# Edits to a minibinder against a STAS domain-containing protein

The target was a STAS domain-containing protein from Pseudomonadota.

Target sequence: MSQMTVEDANTWHLSGELTFATVSALFAELHQRAQQTWPQTIDLRDVTHTDSAGLALLIELRRQTQNSPLVFRNLPTQMMTLANVHSVQALLI

Starting binder sequence: DDIDIDGLSEDEFVEEMKELADELKKVKKKLKKDDDDDDDLKKKIRRIVMKLLRLFFYFIVNYDNNNGNEKDLMKVKKILNSAFGIAQ

Modelled complex:
């Protein structure tokens, strides 16, 4: 399961799983809330599991916000390992 | 190099992902043989991976929304494992 909450005007908080099972619903929820504006920061400190689908989600969010790129804080070690294996860590930092 | 994904069918997603995975394998071999620090090849690898992950992401979105074909999902997982060496 995954959840998104708004910590403040500039920071959103993701928790739970960023995986194949969750990214489609989470993507829709993020865009529903972003109809007004994107945050500056998405905090990932409580993400417990991730896979290639989670990595793909974050890269796509960064692509969609390239005029004012999202800052990802507290990227899970599992996510950074996955990004490093694919030489795409720069797309997340 | 953005890919226009709005009109792609599941078959088109799978085929494009396969072509990108094959290209990625070739570029990684060339980087290893020619020069591990070739910045142009490294940039090409990142571009291919970005396209592949974008196709993968939108494949998942379309799969969930349209009750997608489980055989195509298994093909996509095999393509990612072949390209990235990740089990799951």
């Amino acid at each position: 399961m995954s959840q998104m909450t708004v910590e403040d005007a500039n920071t959103w908080h993701l928790s739970g799983e960023l995986t194949f099972a969750t990214v489609s619903a989470l993507f829709a929820e993020l865009h529903q809330r972003a109809q007004q504006t994107w945050p500056q920061t998405i905090d990932l400190r409580d993400v417990t599991h991730t896979d290639s689908a989670g990595l793909a989600l974050l890269i796509e969010l960064r692509r969609q916000t390239q005029n004012s790129p999202l800052v990802f804080r507290n990227l899970p070690t599992q996510m950074m390992t996955l990004a490093n294996v694919h030489s795409v860590q720069a797309l997340l930092i | 190099d953005d890919i226009d994904i709005d009109g792609l069918s599941e078959d088109e997603f799978v085929e494009e992902m396969k072509e990108l995975a094959d290209e990625l394998k070739k570029v990684k071999k060339k980087l290893k043989k020619d020069d591990d620090d070739d910045d142009d090849l490294k940039k090409k690898i990142r571009r291919i991976v970005m396209k592949l992950l974008r196709l993968f992401f939108y494949f998942i979105v379309n799969y969930d929304n349209n009750n997608g074909n489980e055989k195509d999902l298994m093909k996509v997982k095999k393509i990612l494992n072949s390209a990235f060496g990740i089990a799951q």

All structures and binding outcomes below came from computation, not experiment.

## R54W and I60L

In binder helix 2, R54 lay against the like-charged target R63, and I60 grazed target V23. The predicted effect of R54W with I60L was unfavorable for binding. The mutant could not be placed reliably on the target, so no contacts explained why removing a repulsive charge did not pay off here.

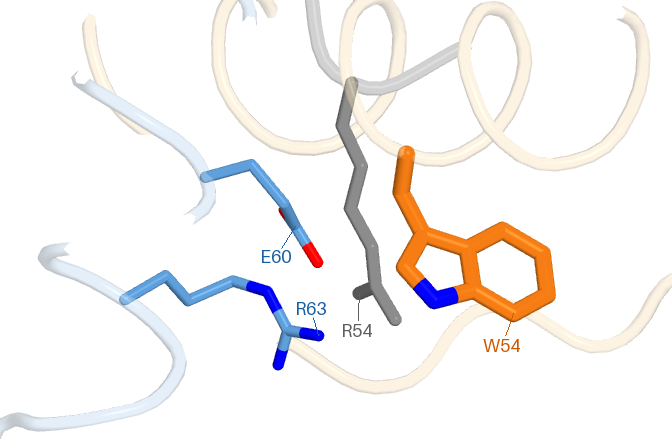
R54W near target E60 and R63, with the old side chain gray, the new one orange and target residues blue. Dashes in these pictures mark polar contacts in a single prediction; the text follows the consensus of the predictions, so the two can differ.

## M50I and I60L

M50, in binder helix 2, rested on target I59 and L91, while I60 grazed target V23. This mutant was predicted to keep roughly the parent's affinity and was not retained. The shorter, branched I50 reached only target L91, and L60 brushed target V23 and S24, suggesting that methionine's extra reach was dispensable.

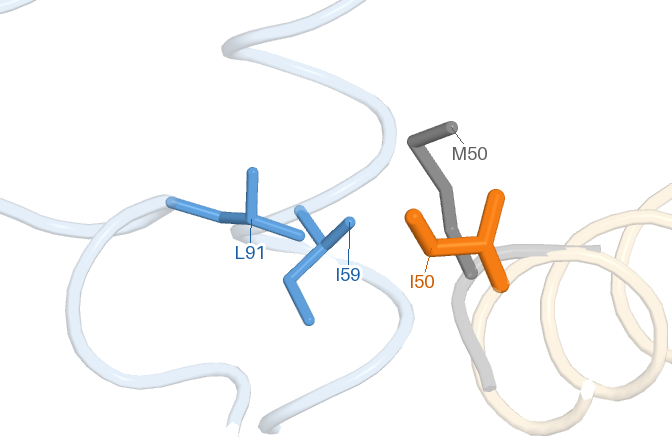
M50I beside target I59 and L91.

## I60L and V61A

Binder I60 lightly touched target V23, and its helix 2 neighbor V61 had no stable target contact. With I60L and V61A, the binder was predicted to grip the target better, and it became the parent. L60 skimmed target V23 and S24, and A61 stayed off the interface. Elsewhere, binder L80 gained target A53 and A56, binder A83 formed a backbone hydrogen bond to target H86, and binder V49 lost target V88. Helix 3 may have seated better, but neither edit could be credited alone.

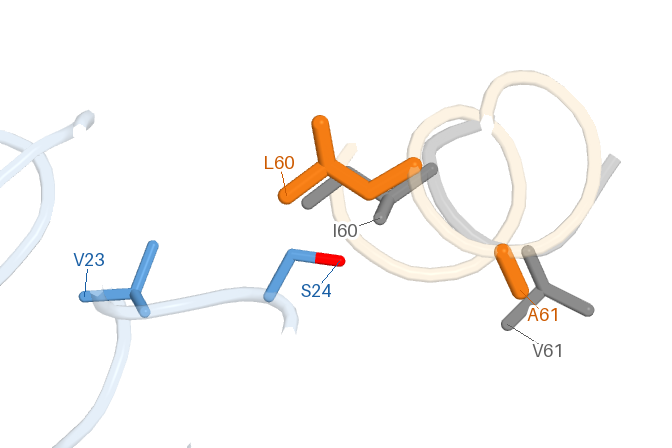
I60L and V61A with target V23 and S24, the old binder superimposed on the new pose.

## R46K and F57I

In binder helix 2, R46 contacted target L91, and F57 covered target F27, A56, L57 and E60. Modelling marked the pair as a probable impairment, and the parent stood. The pose shifted: K46 only grazed target H86, S87 and V88, and I57 kept just target F27 and E60. Isoleucine probably could not cover the ring's area, although either edit could have contributed.

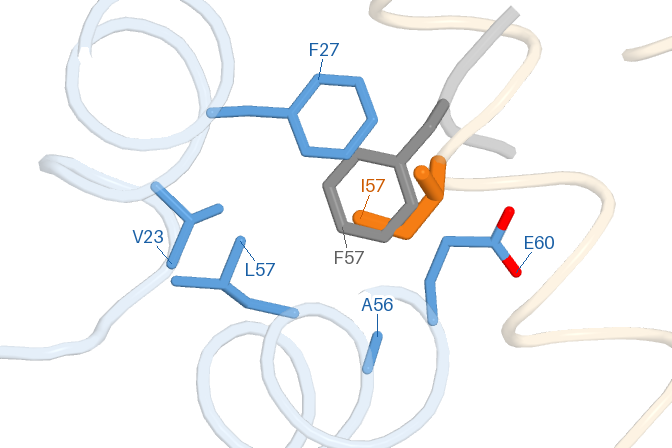
F57I among target V23, F27, A56, L57 and E60.

## R54Y and F57I

Binder R54 adjoined target R63, and F57 spanned target F27, A56, L57 and E60. The computed effect of these edits was strongly unfavorable for binding, and both were dropped. No dependable pose emerged, leaving the loss of the F57 ring a plausible but unproven cause.

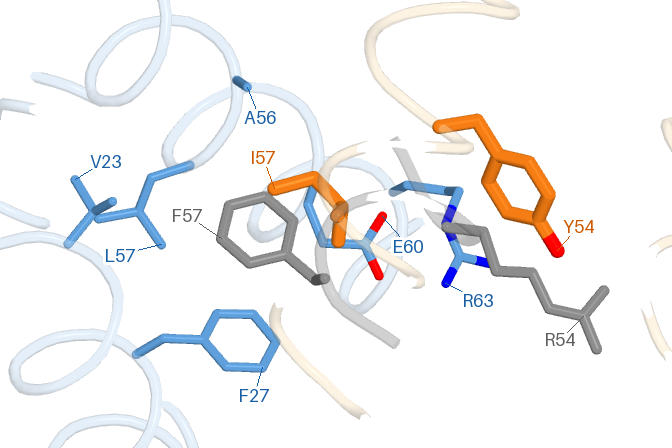
F57I and R54Y with target V23, F27, A56, L57, E60 and R63.

## I45L and F84Y

Binder I45, in helix 2, skimmed target S87 and V88. F84, in helix 3, nestled against target S52, L55 and V88, with a backbone hydrogen bond to target H86. The mutant was predicted to lose much affinity and was discarded. Its placement was uncertain; one possibility was that tyrosine's hydroxyl suited this largely nonpolar site poorly.

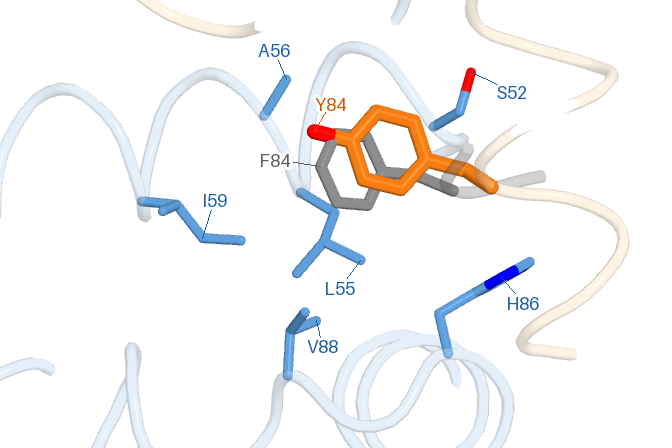
F84Y superimposed on the parent's pose, with target S52, L55, A56, I59, H86 and V88.

## F13Q and M74A

Neither F13 in binder helix 1 nor M74 in helix 3 touched the target consistently. With F13Q and M74A, the modelled grip improved, and both were carried forward. The new residues also stayed off the interface, although binder F57 gained target V23. The benefit was presumably indirect.

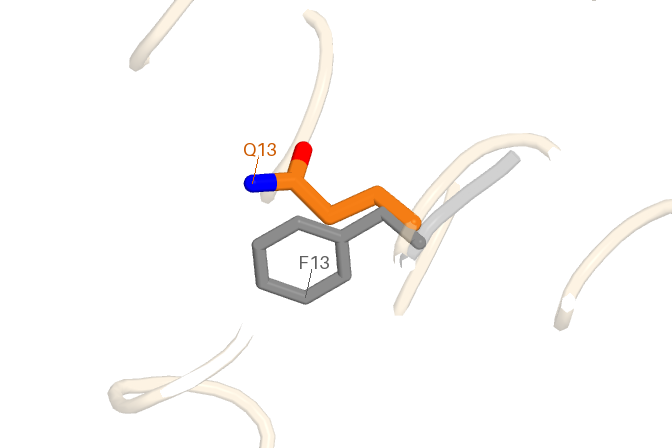
F13Q, with no target residue near enough to draw.

## L60N and A83T

Binder L60 brushed target V23 and S24, and A83 in helix 3 made a backbone hydrogen bond to target H86. The models indicated a probable large impairment, so the parent stood. N60 hydrogen-bonded to target S24 and T83 kept the backbone bond, but binder V49 lost target L91. The new bond may not have repaid the cost of stripping water from polar side chains.

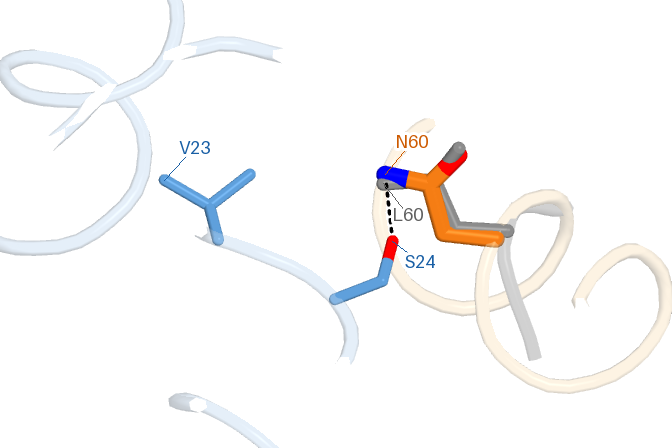
L60N beside target V23 and S24.

## F57Y and L60I

Binder F57 lay across target V23, F27, A56, L57 and E60, while L60 grazed target V23 and S24. The predicted effect was strongly unfavorable, and neither edit was kept. I60 settled against target S24, but Y57 held only target F27 and E60. The hydroxyl may have displaced the ring from its hydrophobic patch, though F57Y was not tested alone.

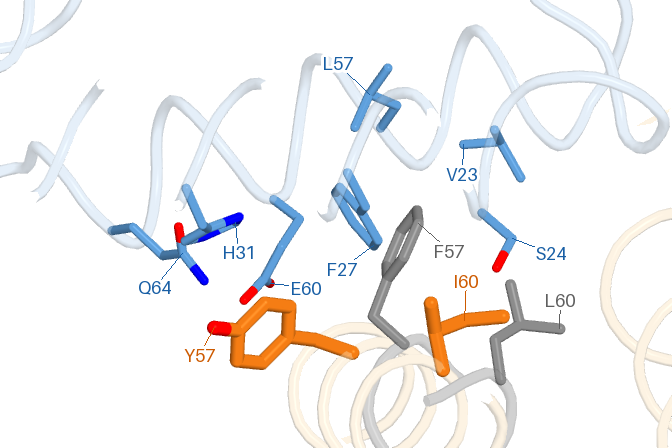
F57Y and L60I with target V23, S24, F27, H31, L57, E60 and Q64.

## L60Q and N81S

Binder L60 lightly touched target V23 and S24, and N81 in helix 3 hydrogen-bonded to target S52. The mutant was expected to lose substantial affinity and was set aside. Serine may have been too short to keep that bond, but without a trustworthy pose this remained conjecture.

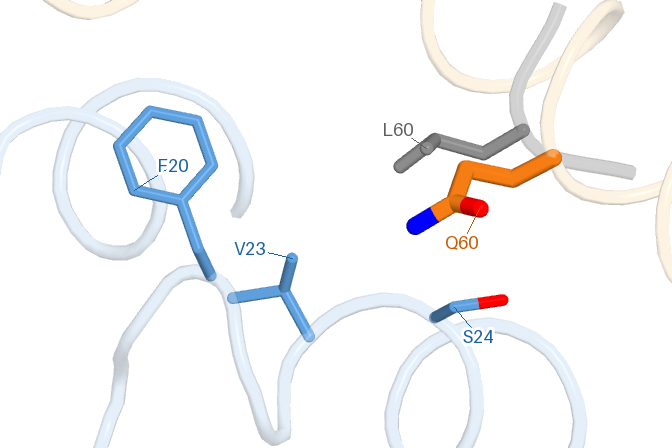
L60Q near target F20, V23 and S24.

## F56L

F56, in binder helix 2, contacted target F20 and A56. With F56L, the binder was predicted to grip far worse, and the parent stood. L56 kept only target F20, and despite some gains elsewhere, binder L80 lost target A53 and A56. The ring therefore appeared both to fill space and to support helix 3 packing.

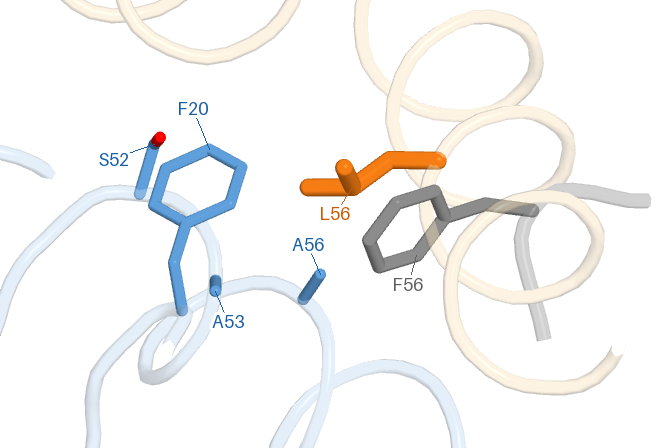
F56L with target F20, S52, A53 and A56.

## F56L and F84L

Binder F56 touched target F20 and A56, while the F84 ring met target S52, L55 and V88. Replacing both was computed to be a probable severe impairment, and the mutant was dropped. In a shifted pose, L56 touched target F20 and A53, while L84 engaged only target H86, keeping the backbone bond. Leucine seemed too small to replace these rings.

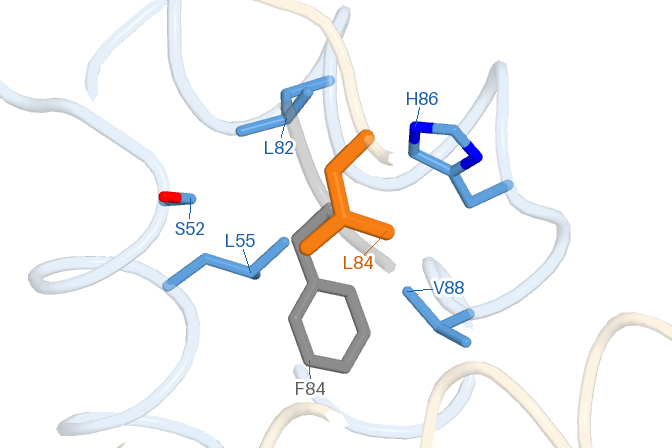
F84L with target S52, L55, L82, H86 and V88.

## L53A

L53, in binder helix 2, sat against target A56 and I59. The predicted effect of L53A was favorable for binding, and this mutant became the parent. Alanine kept both contacts and added target E60. Binder M50, F56 and F84 gained target L91, A53 and A56, respectively, although V49 lost target L91 and F84 lost target V88. The smaller side chain probably let the helices approach more closely.

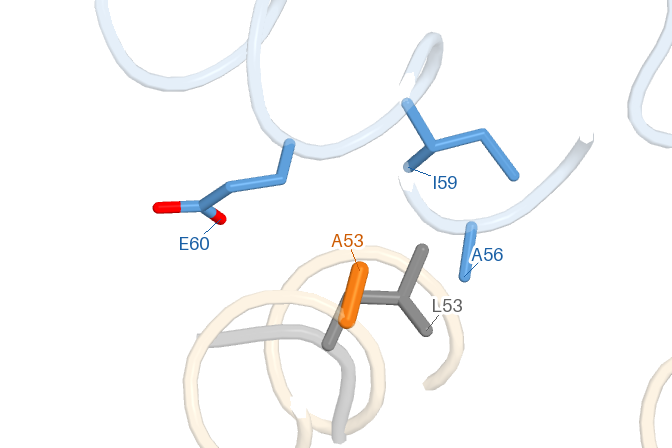
L53A facing target A56, I59 and E60.

## R46K

Binder R46 now leaned on target A90 and L91. The R46K mutant was predicted to roughly match the parent's affinity and was not adopted. K46 retained target L91, so another long, positive side chain apparently sufficed. This pointed to F57I as the likelier problem in their earlier pairing, albeit on a different parent.

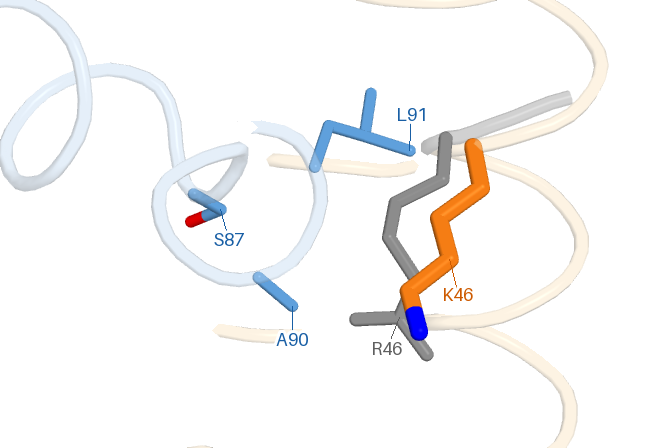
R46K near target S87, A90 and L91.

## R54Y and F56L

Binder R54 adjoined target R63 and made a backbone hydrogen bond to target E60; F56 covered target F20, V23, A53 and A56. With both edits, the modelled grip weakened, and the parent stood. Y54 rested on target E60 and R63, but L56 merely grazed target F20, A53 and A56. Any relief of charge repulsion apparently failed to offset the lost packing.

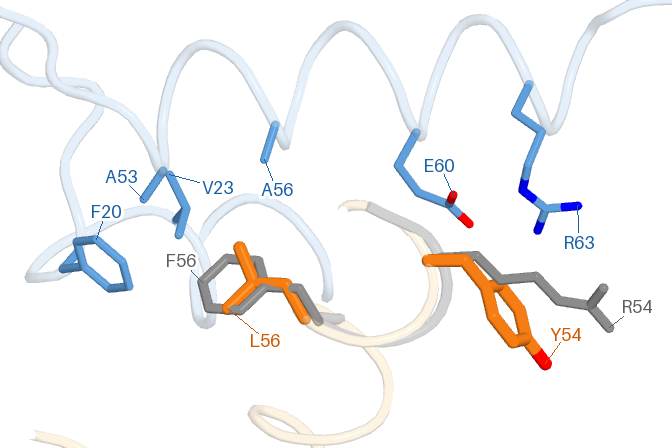
F56L and R54Y with target F20, V23, A53, A56, E60 and R63.

## R46K and E70K

Binder R46 contacted target A90 and L91, while E70 in helix 3 had no lasting target contact. The prediction was a probable wash, and neither edit was kept. K46 again held target L91, and K70 stayed off the interface, which likely explained why the charge reversal was tolerated.

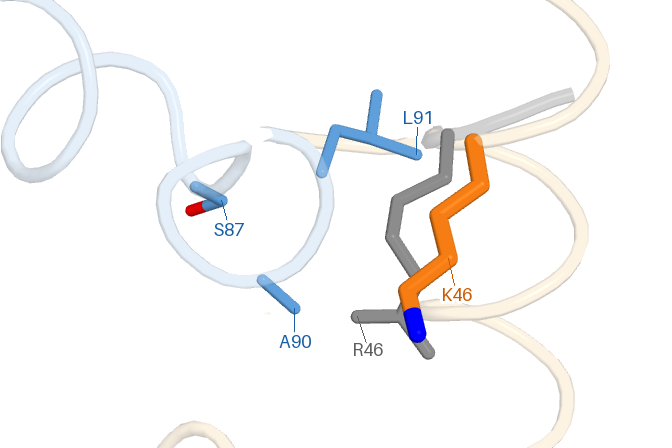
R46K beside target S87, A90 and L91.

## A53G and L60Q

Binder A53 fitted against target A56, I59 and E60, and L60 against target S24. The computed effect was unfavorable, and the parent stood. G53 only brushed target E60, Q60 only brushed target S24, and binder F56 lost target A56. Glycine probably removed useful packing and loosened the helix, although L60Q may have shared responsibility.

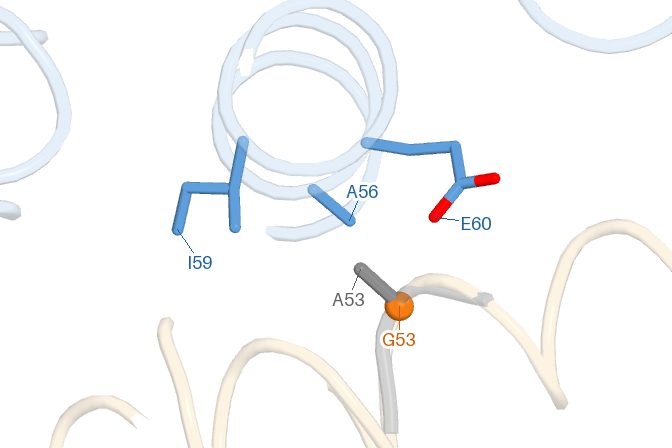
A53G facing target A56, I59 and E60.

## R46V and L80W

Binder R46 touched target A90 and L91, and L80 in helix 3 touched target F20, S52 and A53. The mutant was predicted to lose much affinity and was discarded. V46 kept target L91, while W80 met target F20, S52 and A56 and hydrogen-bonded to the S52 backbone. Binder A53 lost target A56, and binder F84 lost target S52. Tryptophan may have crowded its neighbors, though the edits were not separated.

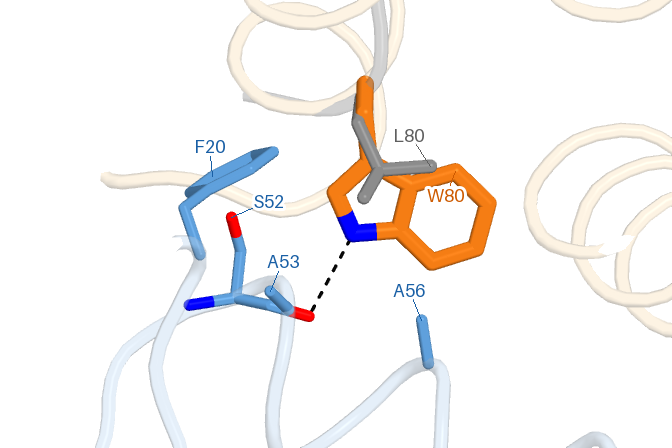
L80W with target F20, S52, A53 and A56.

## Final design

The best design carried F13Q, L53A, I60L, V61A and M74A. It was predicted to bind far better than the starting binder, with a confidently modelled interface.

Final sequence: DDIDIDGLSEDEQVEEMKELADELKKVKKKLKKDDDDDDDLKKKIRRIVMKLARLFFYFLANYDNNNGNEKDLAKVKKILNSAFGIAQ

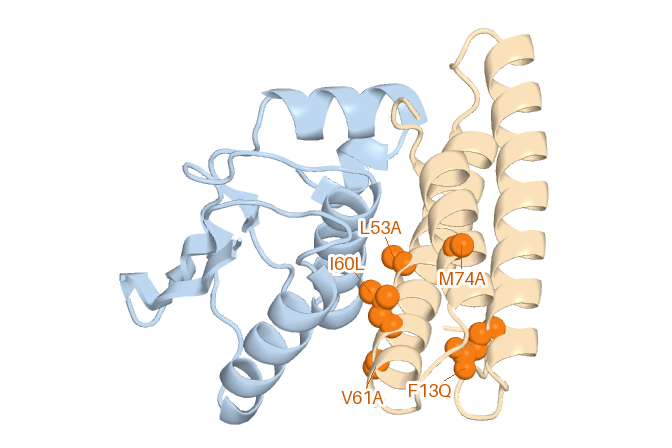
The final complex, with the target pale blue, the binder pale orange and side chains that differ from the start as orange spheres.

## What the predictions favored

The predictions favored a largely hydrophobic face on binder helices 2 and 3, built around phenylalanines. F56 covered target F20, V23, A53 and A56; F57 covered the patch around target F27 and L57; and F84 met target S52, L55, A56 and I59. Alanine was preferred at binder position 53, and leucines served at 60 and 80. Hydrogen bonds bordered this core, from binder D64 to target S24, N81 to target S52, and K28 and the backbone of residues 83–85 to target H86. Binder position 46 accepted arginine or lysine.

The clearest edit to avoid was F56L. Paired edits also argued, less directly, against smaller or hydroxyl-bearing replacements for binder F57 and F84, glycine at 53, aromatics at 54, polar amides at 60, tryptophan at 80 and serine at 81.